The target is a nucleotidyltransferase domain-containing protein from Candidatus Gottesmanbacteria bacterium: MLQKIDIDKKVKNKVLNFAKLLEKSGIKADKIILYGSHVKGKAADYSDIDLCVVSSLFARNSDYYFKKIWHLAAEIDTSLEPIPFTQQELVDKYSTLSYEIRKYGVRII

The starting binder is a nanobody (VHH): QVQLVESGGGLVQAGGSLRLSCAASGSIDRIVRWGWYRQAPGKQRELVAAIHLNGSTKYADSVKGRFTISRDNAKNTVYLQMNSLKPGDTAVYYCNLFYKYLGRYNHYWGQGTQVTVSS

A model of the two together, with the target as the first chain:
């Protein structure tokens, strides 16, 4: 992935804390990739911190894991917007969201 | 495949109220996040309010305490109740759907509805 935008240190720290909480809760993320406005350098105060969280765990029980990782993210900061992906979903060539993440995303984990 | 029906915009006096609706249908397995965004002339599009699958909500600081987002899961509809409207709230308001269909995440934008607040 190519990265050309400096990521706010506070945003990076929130993501790192989120990753620690995920692991403590039994969800080891293979990758956490920041995308959206923060990688385009135009984040406003009300901007979401959009995160692609990659784990093979999300291949099953995806609704359960979506709700769980969302709850855990809110314990860190309510601006965090995590989306569970499998690696297969991330490389899906027919998904415009996956293309955006692969092209412009900044991997934090 | 996806349809959004936005309604509720219009002209209102400052201090008044409007309620926006956004009803979704079509090729959707699950709506993950519903948001309302707005764009005033010469300005960038900004988030107004969003509601997530888990029920949590977010608001722009400029509308906090005045606007309320809610959803009716049975009708697949999200509402934005806008109270104490100000001329600065004048904009085109867009419904944005973040949803999953056949294992893929998608975004869909409504066509927008004009809200005009006169002094």
């Amino acid at each position: 992935m190519l990265q050309k935008i400096d990521i706010d240190k506070k945003v990076k720290n929130k993501v790192l804390n989120f990753a620690k909480l995920l692991e403590k809760s039994g969800i080891k993320a293979d990758k956490i990739i920041l995308y959206g406005s923060h990688v385009k350098g135009k984040a406003a105060d009300y901007s979401d911190i959009d995160l692609c969280v990659v784990s093979s765990l999300f291949a099953r029980n995806s609704d359960y894991y979506f709700k769980k990782i969302w709850h855990l993210a809110a314990e860190i900061d309510t601006s965090l917007e995590p989306i569970p992906f499998t690696q297969q979903e991330l490389v899906d060539k027919y998904s415009t969201l996956s293309y955006e993440i692969r092209k412009y995303g900044v991997r934090i984990i | 495949q996806v349809q959004l029906v936005e309604s509720g915009g219009g002209l209102v006096q400052a201090g008044g109220s409007l309620r926006l609706s956004c009803a979704a249908s079509g090729s959707i397995d699950r709506i993950v996040r519903w948001g309302w965004y707005r764009q005033a002339p010469g300005k960038q599009r900004e988030l107004v309010a969003a509601i997530h699958l888990n029920g949590s909500t977010k608001y722009a600081d400029s509308v906090k305490g005045r606007f309320t987002i809610s959803r009716d899961n049975a009708k697949n509809t999200v509402y934005l109740q806008m109270n104490s409207l100000k001329p600065g709230d004048t904009a085109v308001y867009y419904c944005n759907l973040f949803y999953k269909y056949l294992g893929r995440y998608n975004h869909y934008w409504g066509q927008g509805t004009q809200v005009t607040v006169s002094s």

All structures and binding outcomes here are computed predictions, and none comes from an assay. Residues are numbered sequentially along each chain, without an antibody scheme.

The binder's CDR1 and CDR2 loops lie against a helical stretch of the target bearing Asp63, Phe66, Lys67 and Trp70. Binder Arg33 and Lys58 face an acidic patch formed by target Asp48 and Glu81. CDR3 covers the hydrophobic target residues Ile83, Phe85 and Leu97 and forms salt bridges with Glu89 and Asp92. Each design modifies the best one so far, called the working design.

## Design 1: Y105F

Binder Tyr105 rests on target Ile83, Phe85 and Leu97 and hydrogen-bonds to the Pro84 backbone. The Y105F variant is predicted to lose affinity. It has no reliable pose, but phenylalanine lacks the hydroxyl, so that backbone bond may matter in this setting.

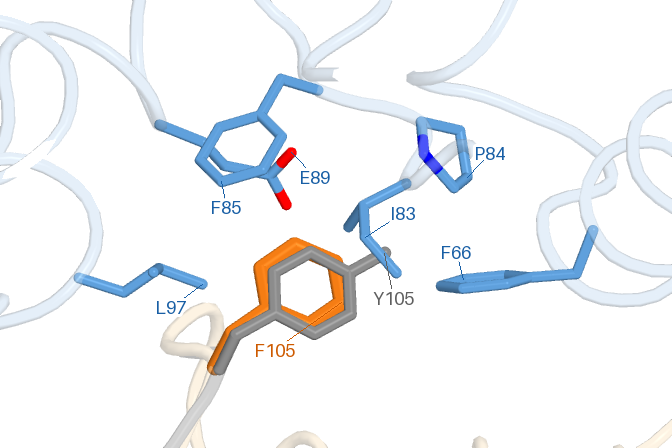
Y105F near target Ile83, Pro84 and Phe85, with the old side chain gray, the new one orange and target residues blue. These views use one predicted model apiece and draw its polar contacts as dashes; a bond that most other predictions lack is treated as absent in the text.

## Design 2: R33N

Binder Arg33 forms a salt bridge with target Glu81. With R33N in place, the target is predicted to be engaged worse than by the working design. The new contacts are uncertain, though a short, neutral asparagine cannot replace the charge pair.

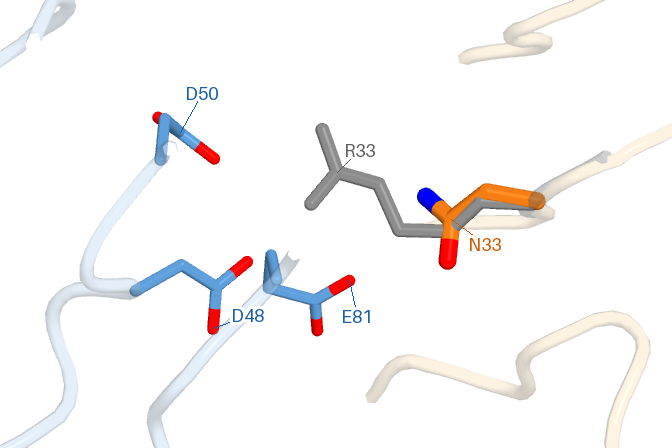
R33N laid onto the earlier pose, near target Asp48, Asp50 and Glu81.

## Design 3: R104Y

Binder Arg104 pairs with target Asp92 and lies against Tyr94 and Ser95. For the R104Y variant, the computed affinity declines. Its placement is unresolved, and the missing positive charge opposite Asp92 is a plausible cause of the decline.

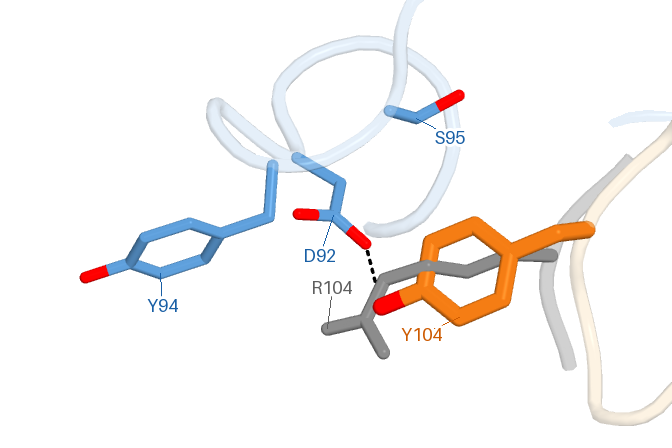
R104Y beside target Asp92, Tyr94 and Ser95.

## Design 4: F98W

Binder Phe98 sits against target Ile83 and Leu97. The F98W variant is expected to lose affinity. No dependable arrangement emerges, perhaps because the larger indole fits poorly among its present neighbours.

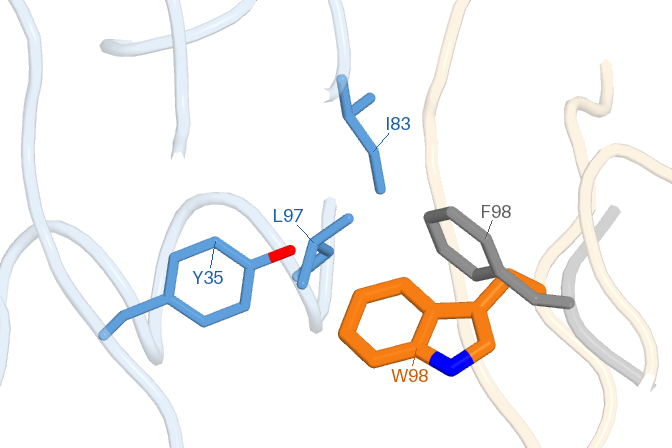
F98W with target Tyr35, Ile83 and Leu97.

## Design 5: S56D

Binder Ser56 only grazes target Trp70. With S56D in place, modelled engagement is weaker than for the working design. The aspartate cannot be placed reliably, but a negative charge may be unwelcome facing this largely acidic site.

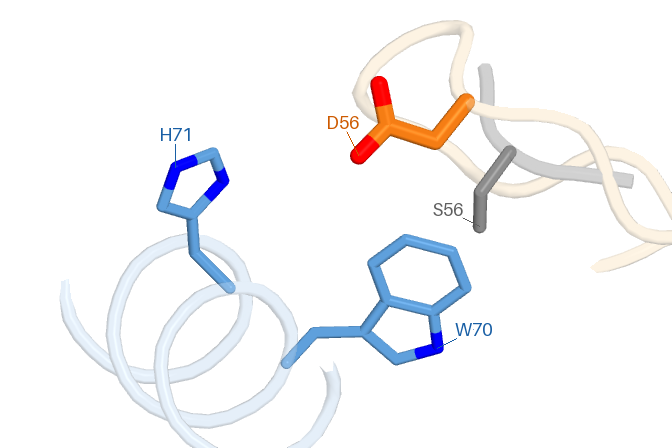
S56D near target Trp70 and His71.

## Design 6: R30L

Binder Arg30 makes a salt bridge with target Asp63. For the R30L variant, the predicted affinity improves, and this becomes the working design. Leu30 settles against target Phe66. Covering that ring seems to outweigh losing both the salt bridge and a hydrogen bond from binder Lys58 to the target Thr78 backbone.

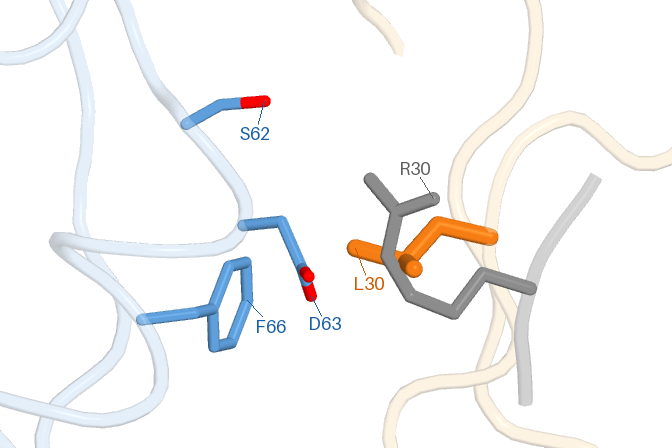
R30L beside target Ser62, Asp63 and Phe66.

## Design 7: N54Q

Binder Asn54 now makes only light contact with target Lys67 and Trp70. The N54Q variant roughly keeps its predicted affinity. The longer glutamine reaches target Lys67 and His71, but these contacts bring no clear benefit, and Asn54 stays.

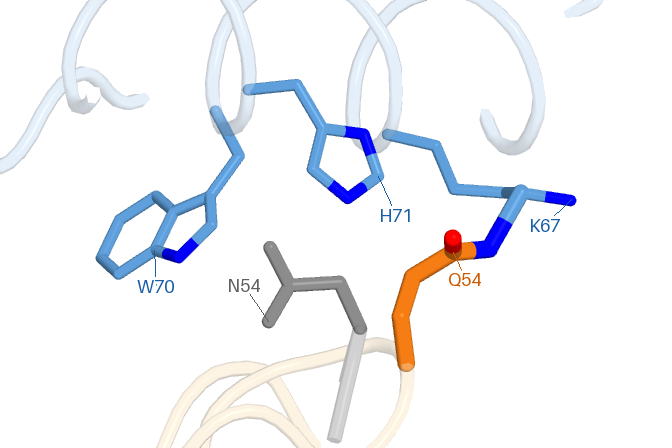
N54Q with target Lys67, Trp70 and His71.

## Design 8: F98W

This substitution returns alongside Leu30, with binder Phe98 still against target Ile83 and Leu97. With F98W in place, the target is predicted to be engaged far worse than by the working design. The pose is again uncertain, suggesting that Leu30 does nothing to accommodate the larger ring.

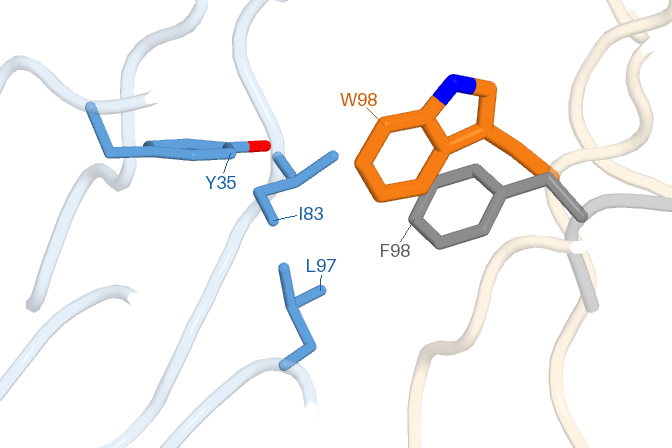
F98W in the Leu30 binder, near target Tyr35, Ile83 and Leu97.

## Design 9: R33N/K58N/F98S/G103A

Binder Arg33 and Lys58 pair with target Glu81 and Asp48, respectively. Binder Phe98 covers target Ile83 and Leu97, and Gly103 brushes target Glu89. For this variant, the computed affinity declines sharply, with no settled pose. Removing positive charges and an aromatic ring together is probably costly, though the effects cannot be separated.

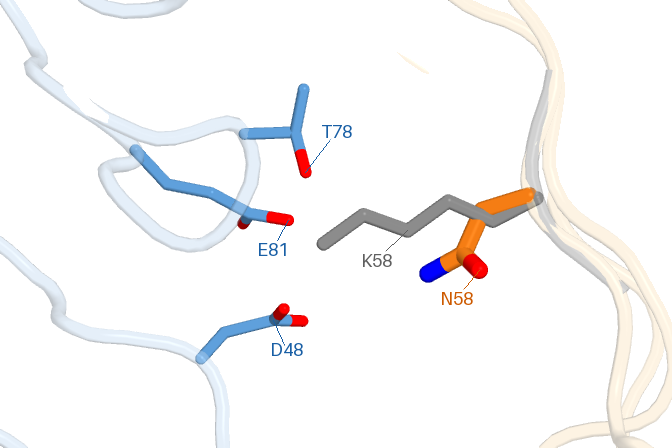
K58N laid onto the earlier pose, near target Asp48, Thr78 and Glu81.

## Design 10: G103R

Binder Gly103 scarcely reaches target Glu89. The G103R variant gains predicted affinity and is carried forward. Arg103 lies along Glu89 and forms a salt bridge, likely helping by supplying reach and charge where there was no side chain. Binder Leu30 meanwhile loses its contact with target Phe66.

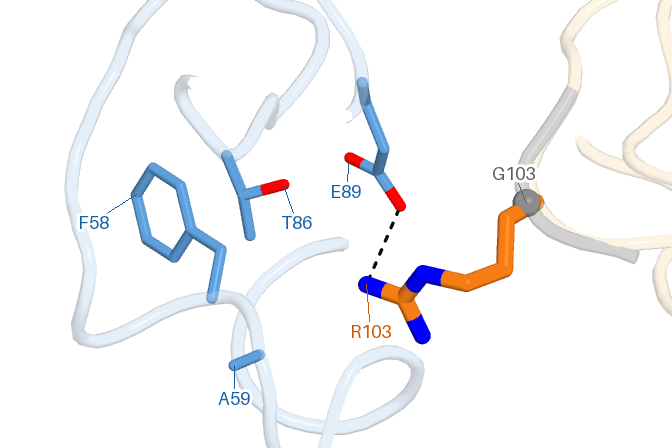
G103R with target Phe58, Ala59, Thr86 and Glu89.

## Design 11: L30V/N54S/R104G/Y105K

Binder Leu30 touches target Asp63, Asn54 meets target Lys67 and Trp70, and Arg104 pairs with target Asp92. Binder Tyr105 lies among target Phe66, Ile83, Phe85 and Leu97. With these substitutions in place, modelled engagement is far worse than for the working design. The geometry is unclear, but lysine on a hydrophobic patch and the removal of Arg104 are both suspects.

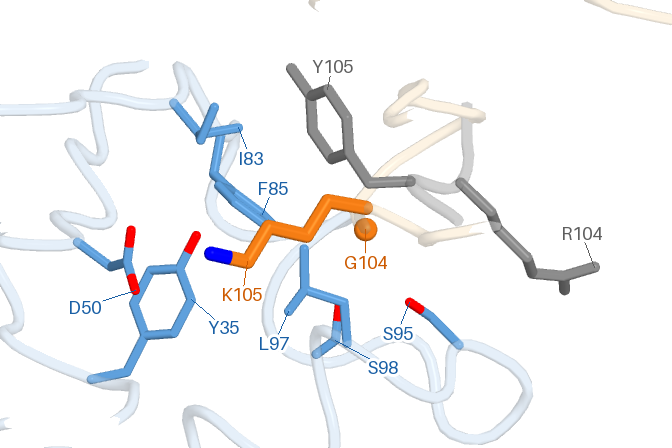
Y105K and R104G laid onto the earlier pose, near target Ile83, Phe85, Ser95 and Leu97.

## Design 12: L30P/R104E/Y105W

Binder Leu30 contacts target Asp63, Arg104 bridges to target Asp92, and Tyr105 covers the hydrophobic patch. For this variant, the predicted affinity falls steeply. No trustworthy pose shows why. Glutamate could repel Asp92, proline could distort CDR1, and tryptophan could crowd the patch.

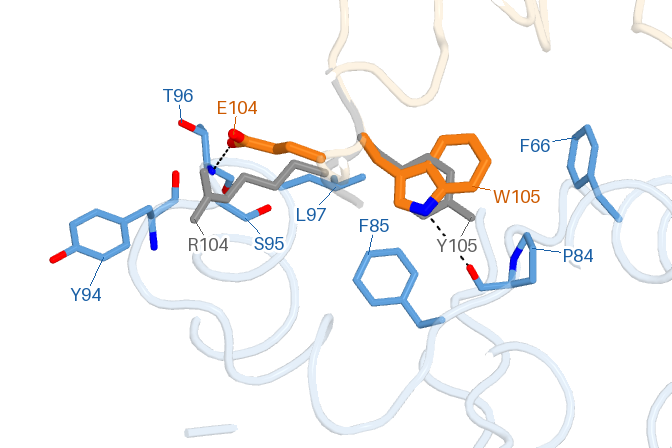
Y105W and R104E near target Phe66, Phe85, Tyr94 and Leu97.

## Design 13: L30F/L53I/N54Y/Y105K

Binder Leu30, Leu53 and Asn54 together line target Asp63, Phe66, Lys67 and Trp70, while binder Tyr105 occupies the hydrophobic patch. The variant is predicted to lose much of its affinity. Its contacts cannot be assigned. It shares Y105K with design 11, which casts suspicion on that lysine without isolating it.

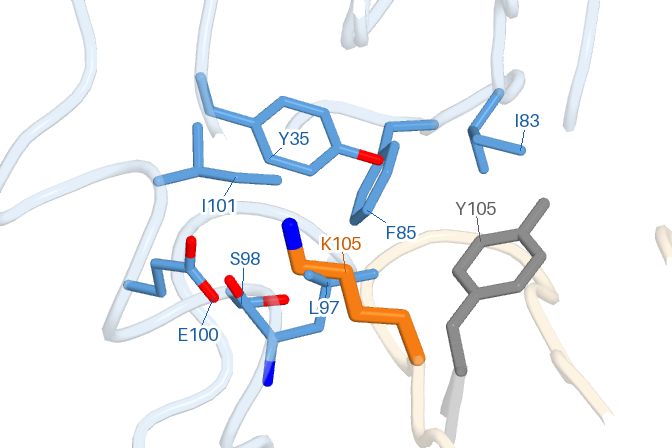
Y105K laid onto the earlier pose, near target Ile83, Phe85 and Leu97.

## Design 14: V32I/H52K/L53I/F98W

Binder Val32, His52 and Leu53 all touch target Phe66, with His52 also on target Trp70 and Leu53 on target Lys67. Binder Phe98 meets target Ile83 and Leu97. With these substitutions in place, the target is predicted to be engaged far better than by the working design, and all are kept.

Lys52 forms salt bridges with target Asp48 and Glu81 and hydrogen-bonds to the Thr78 backbone. Every new side chain touches target Trp70. Ile32 and Ile53 retain target Phe66, and Trp98 retains target Ile83 while leaving Leu97. Elsewhere, binder Asn54 trades target Lys67 for a hydrogen bond to the Trp70 backbone, and binder Ser56 meets target Thr78. Target Glu89 loses its salt bridge to binder Lys100 and its packing with binder Arg103.

Enclosing Trp70 while matching the acidic patch plausibly explains the gain, although no single substitution can claim it. F98W was unfavorable alone, so its value appears to depend on its neighbours.

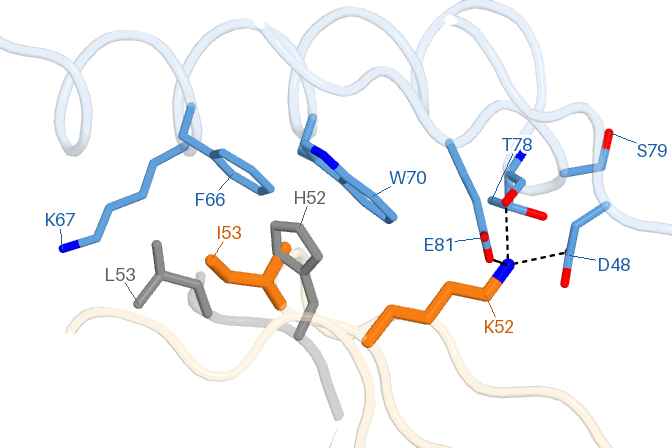
H52K and L53I with target Asp48, Phe66, Trp70, Thr78 and Glu81.

## Design 15: L30F/K58R/Y105F

Binder Leu30 rests on target Asp63 and Phe66, and Lys58 bonds to target Asp48 and the Tyr46 backbone. Binder Tyr105 covers the hydrophobic patch, now without its bond to target Pro84. For this variant, the computed affinity declines sharply.

The new residues keep those partners, with Phe30 adding target Lys67 and Arg58 leaning on target Tyr46. However, binder Ile53 leaves target Phe66, Asn54 stops packing against target Trp70, and Lys100 loses a hydrogen bond to target Ser62. Extra bulk at binder position 30 or 58 may unsettle the surrounding fit.

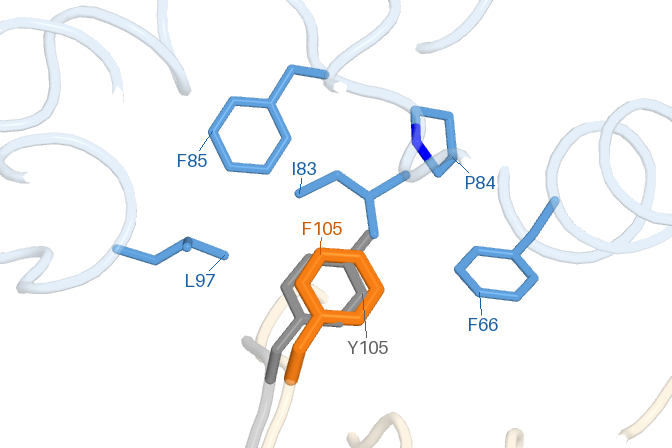
Y105F among target Phe66, Ile83, Pro84, Phe85 and Leu97.

## Design 16: W34M/N54Q/Y105F

Binder Trp34 has no consistent target contact. Asn54 touches target Trp70 and His71 and bonds to the Trp70 backbone, while binder Tyr105 covers the hydrophobic patch. The variant gains predicted affinity and becomes the working design.

Gln54 gives up the backbone bond but extends to target Ala74. Phe105 keeps target Phe66, Ile83 and Phe85 but not Leu97. Binder Leu30 adds target Lys67, and target Ser62 gains packing from binder Lys100 while losing a hydrogen bond from binder Arg103. Met34 still has no regular target partner, so contacts cannot explain any part it plays. The credit cannot be divided, but the hydroxyl at position 105 seems dispensable once its backbone bond is gone.

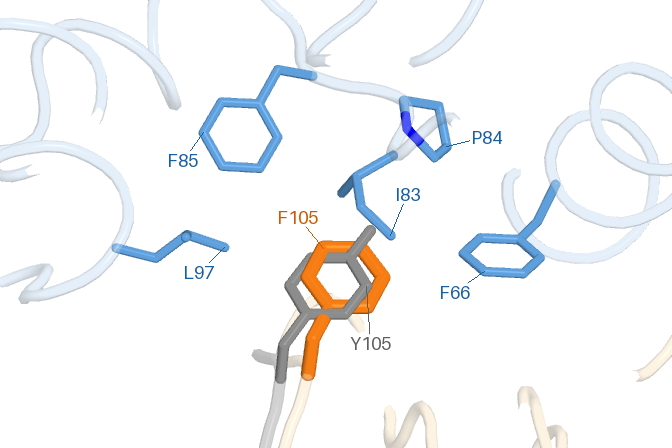
Y105F in the W34M/N54Q/Y105F variant, near target Phe66, Ile83 and Phe85.

## Design 17: Q54R

Binder Gln54 lies across target Trp70, His71 and Ala74. With Q54R in place, predicted engagement is far worse than for the working design. There is no credible pose, but arginine may be too long here, or be repelled by nearby target Lys67.

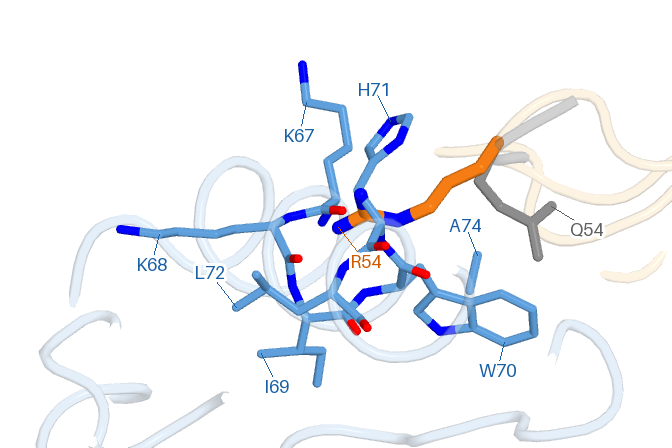
Q54R laid onto the earlier pose, near target Lys67, Trp70, His71 and Ala74.

## Design 18: R33Y/I53V/K58Q/R103F

Binder Arg33 pairs with target Asp48 and Glu81, Lys58 with target Asp48, and Arg103 with target Glu89. Binder Ile53 covers target Phe66 and Trp70. For this variant, the modelled affinity drops heavily, and the binder's placement is uncertain. Stripping positive charge from opposite the target's acids is the likeliest cause, though no substitution is isolated.

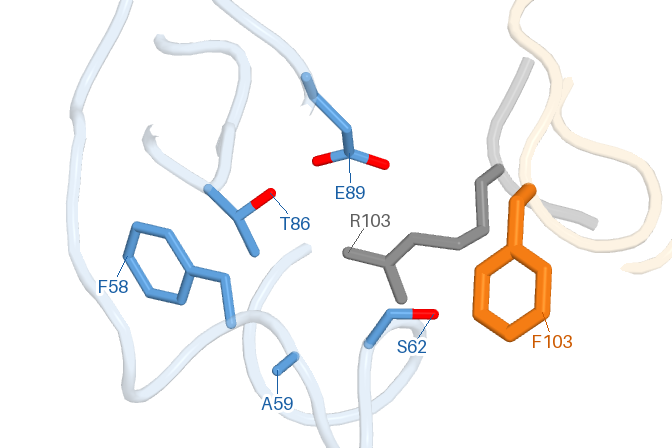
R103F laid onto the earlier pose, near target Phe58, Ser62 and Glu89.

## Design 19: L30F/I32F/R33W/S56K

Binder Leu30 and Ile32 share target Phe66, Arg33 bridges target Asp48 and Glu81, and Ser56 touches target Thr78. The variant is expected to lose a great deal of affinity. With no firm pose to inspect, crowding by the larger side chains and removal of the Arg33 charge are both possible reasons.

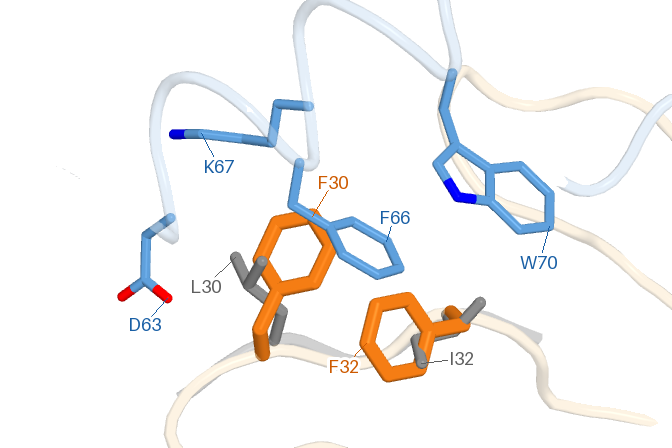
L30F and I32F laid onto the earlier pose, near target Asp63, Phe66, Lys67 and Trp70.

## What the target wants

Design 16 is the best overall and is predicted to bind far better than the start, with a confidently modelled interface. It carries R30L/V32I/W34M/H52K/L53I/N54Q/F98W/G103R/Y105F.

Its sequence is: QVQLVESGGGLVQAGGSLRLSCAASGSIDLIIRMGWYRQAPGKQRELVAAIKIQGSTKYADSVKGRFTISRDNAKNTVYLQMNSLKPGDTAVYYCNLWYKYLRRFNHYWGQGTQVTVSS

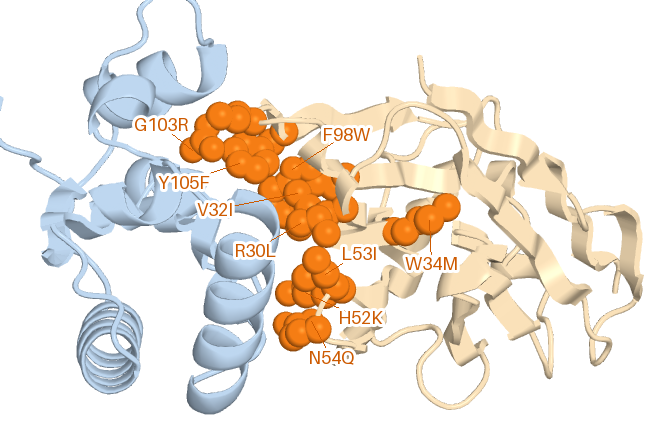
The final complex, with the target pale blue, the binder pale orange and side chains that differ from the start as orange spheres.

The predictions favor a hydrophobic centre bordered by positive charge. Aliphatic side chains at binder positions 30, 32 and 53 cover the target surface around Phe66 and Trp70, and aromatic rings at 98 and 105 extend that cover to target Ile83 and Phe85. A neutral amide suits binder position 54, beside target Trp70 and His71.

Basic residues are favored where they meet an acid. Binder Arg33, Lys52 and Lys58 surround the target's Asp48 and Glu81 patch, while Lys100 pairs with target Asp63 and Arg103 with target Glu89. Binder Asp29 remains close to target Asp63, a possible repulsion that is untested.

The predictions argue against removing the charge at binder position 33, and against aspartate at 56 or arginine at 54. Replacing Arg104 is also unfavorable where it pairs with target Asp92. Lysine at 105 and phenylalanine at 30 look unpromising, though both appear only in combinations. Tryptophan at 98 and phenylalanine at 105 each lower predicted affinity alone yet belong to the best design, so they are favored only together with other substitutions.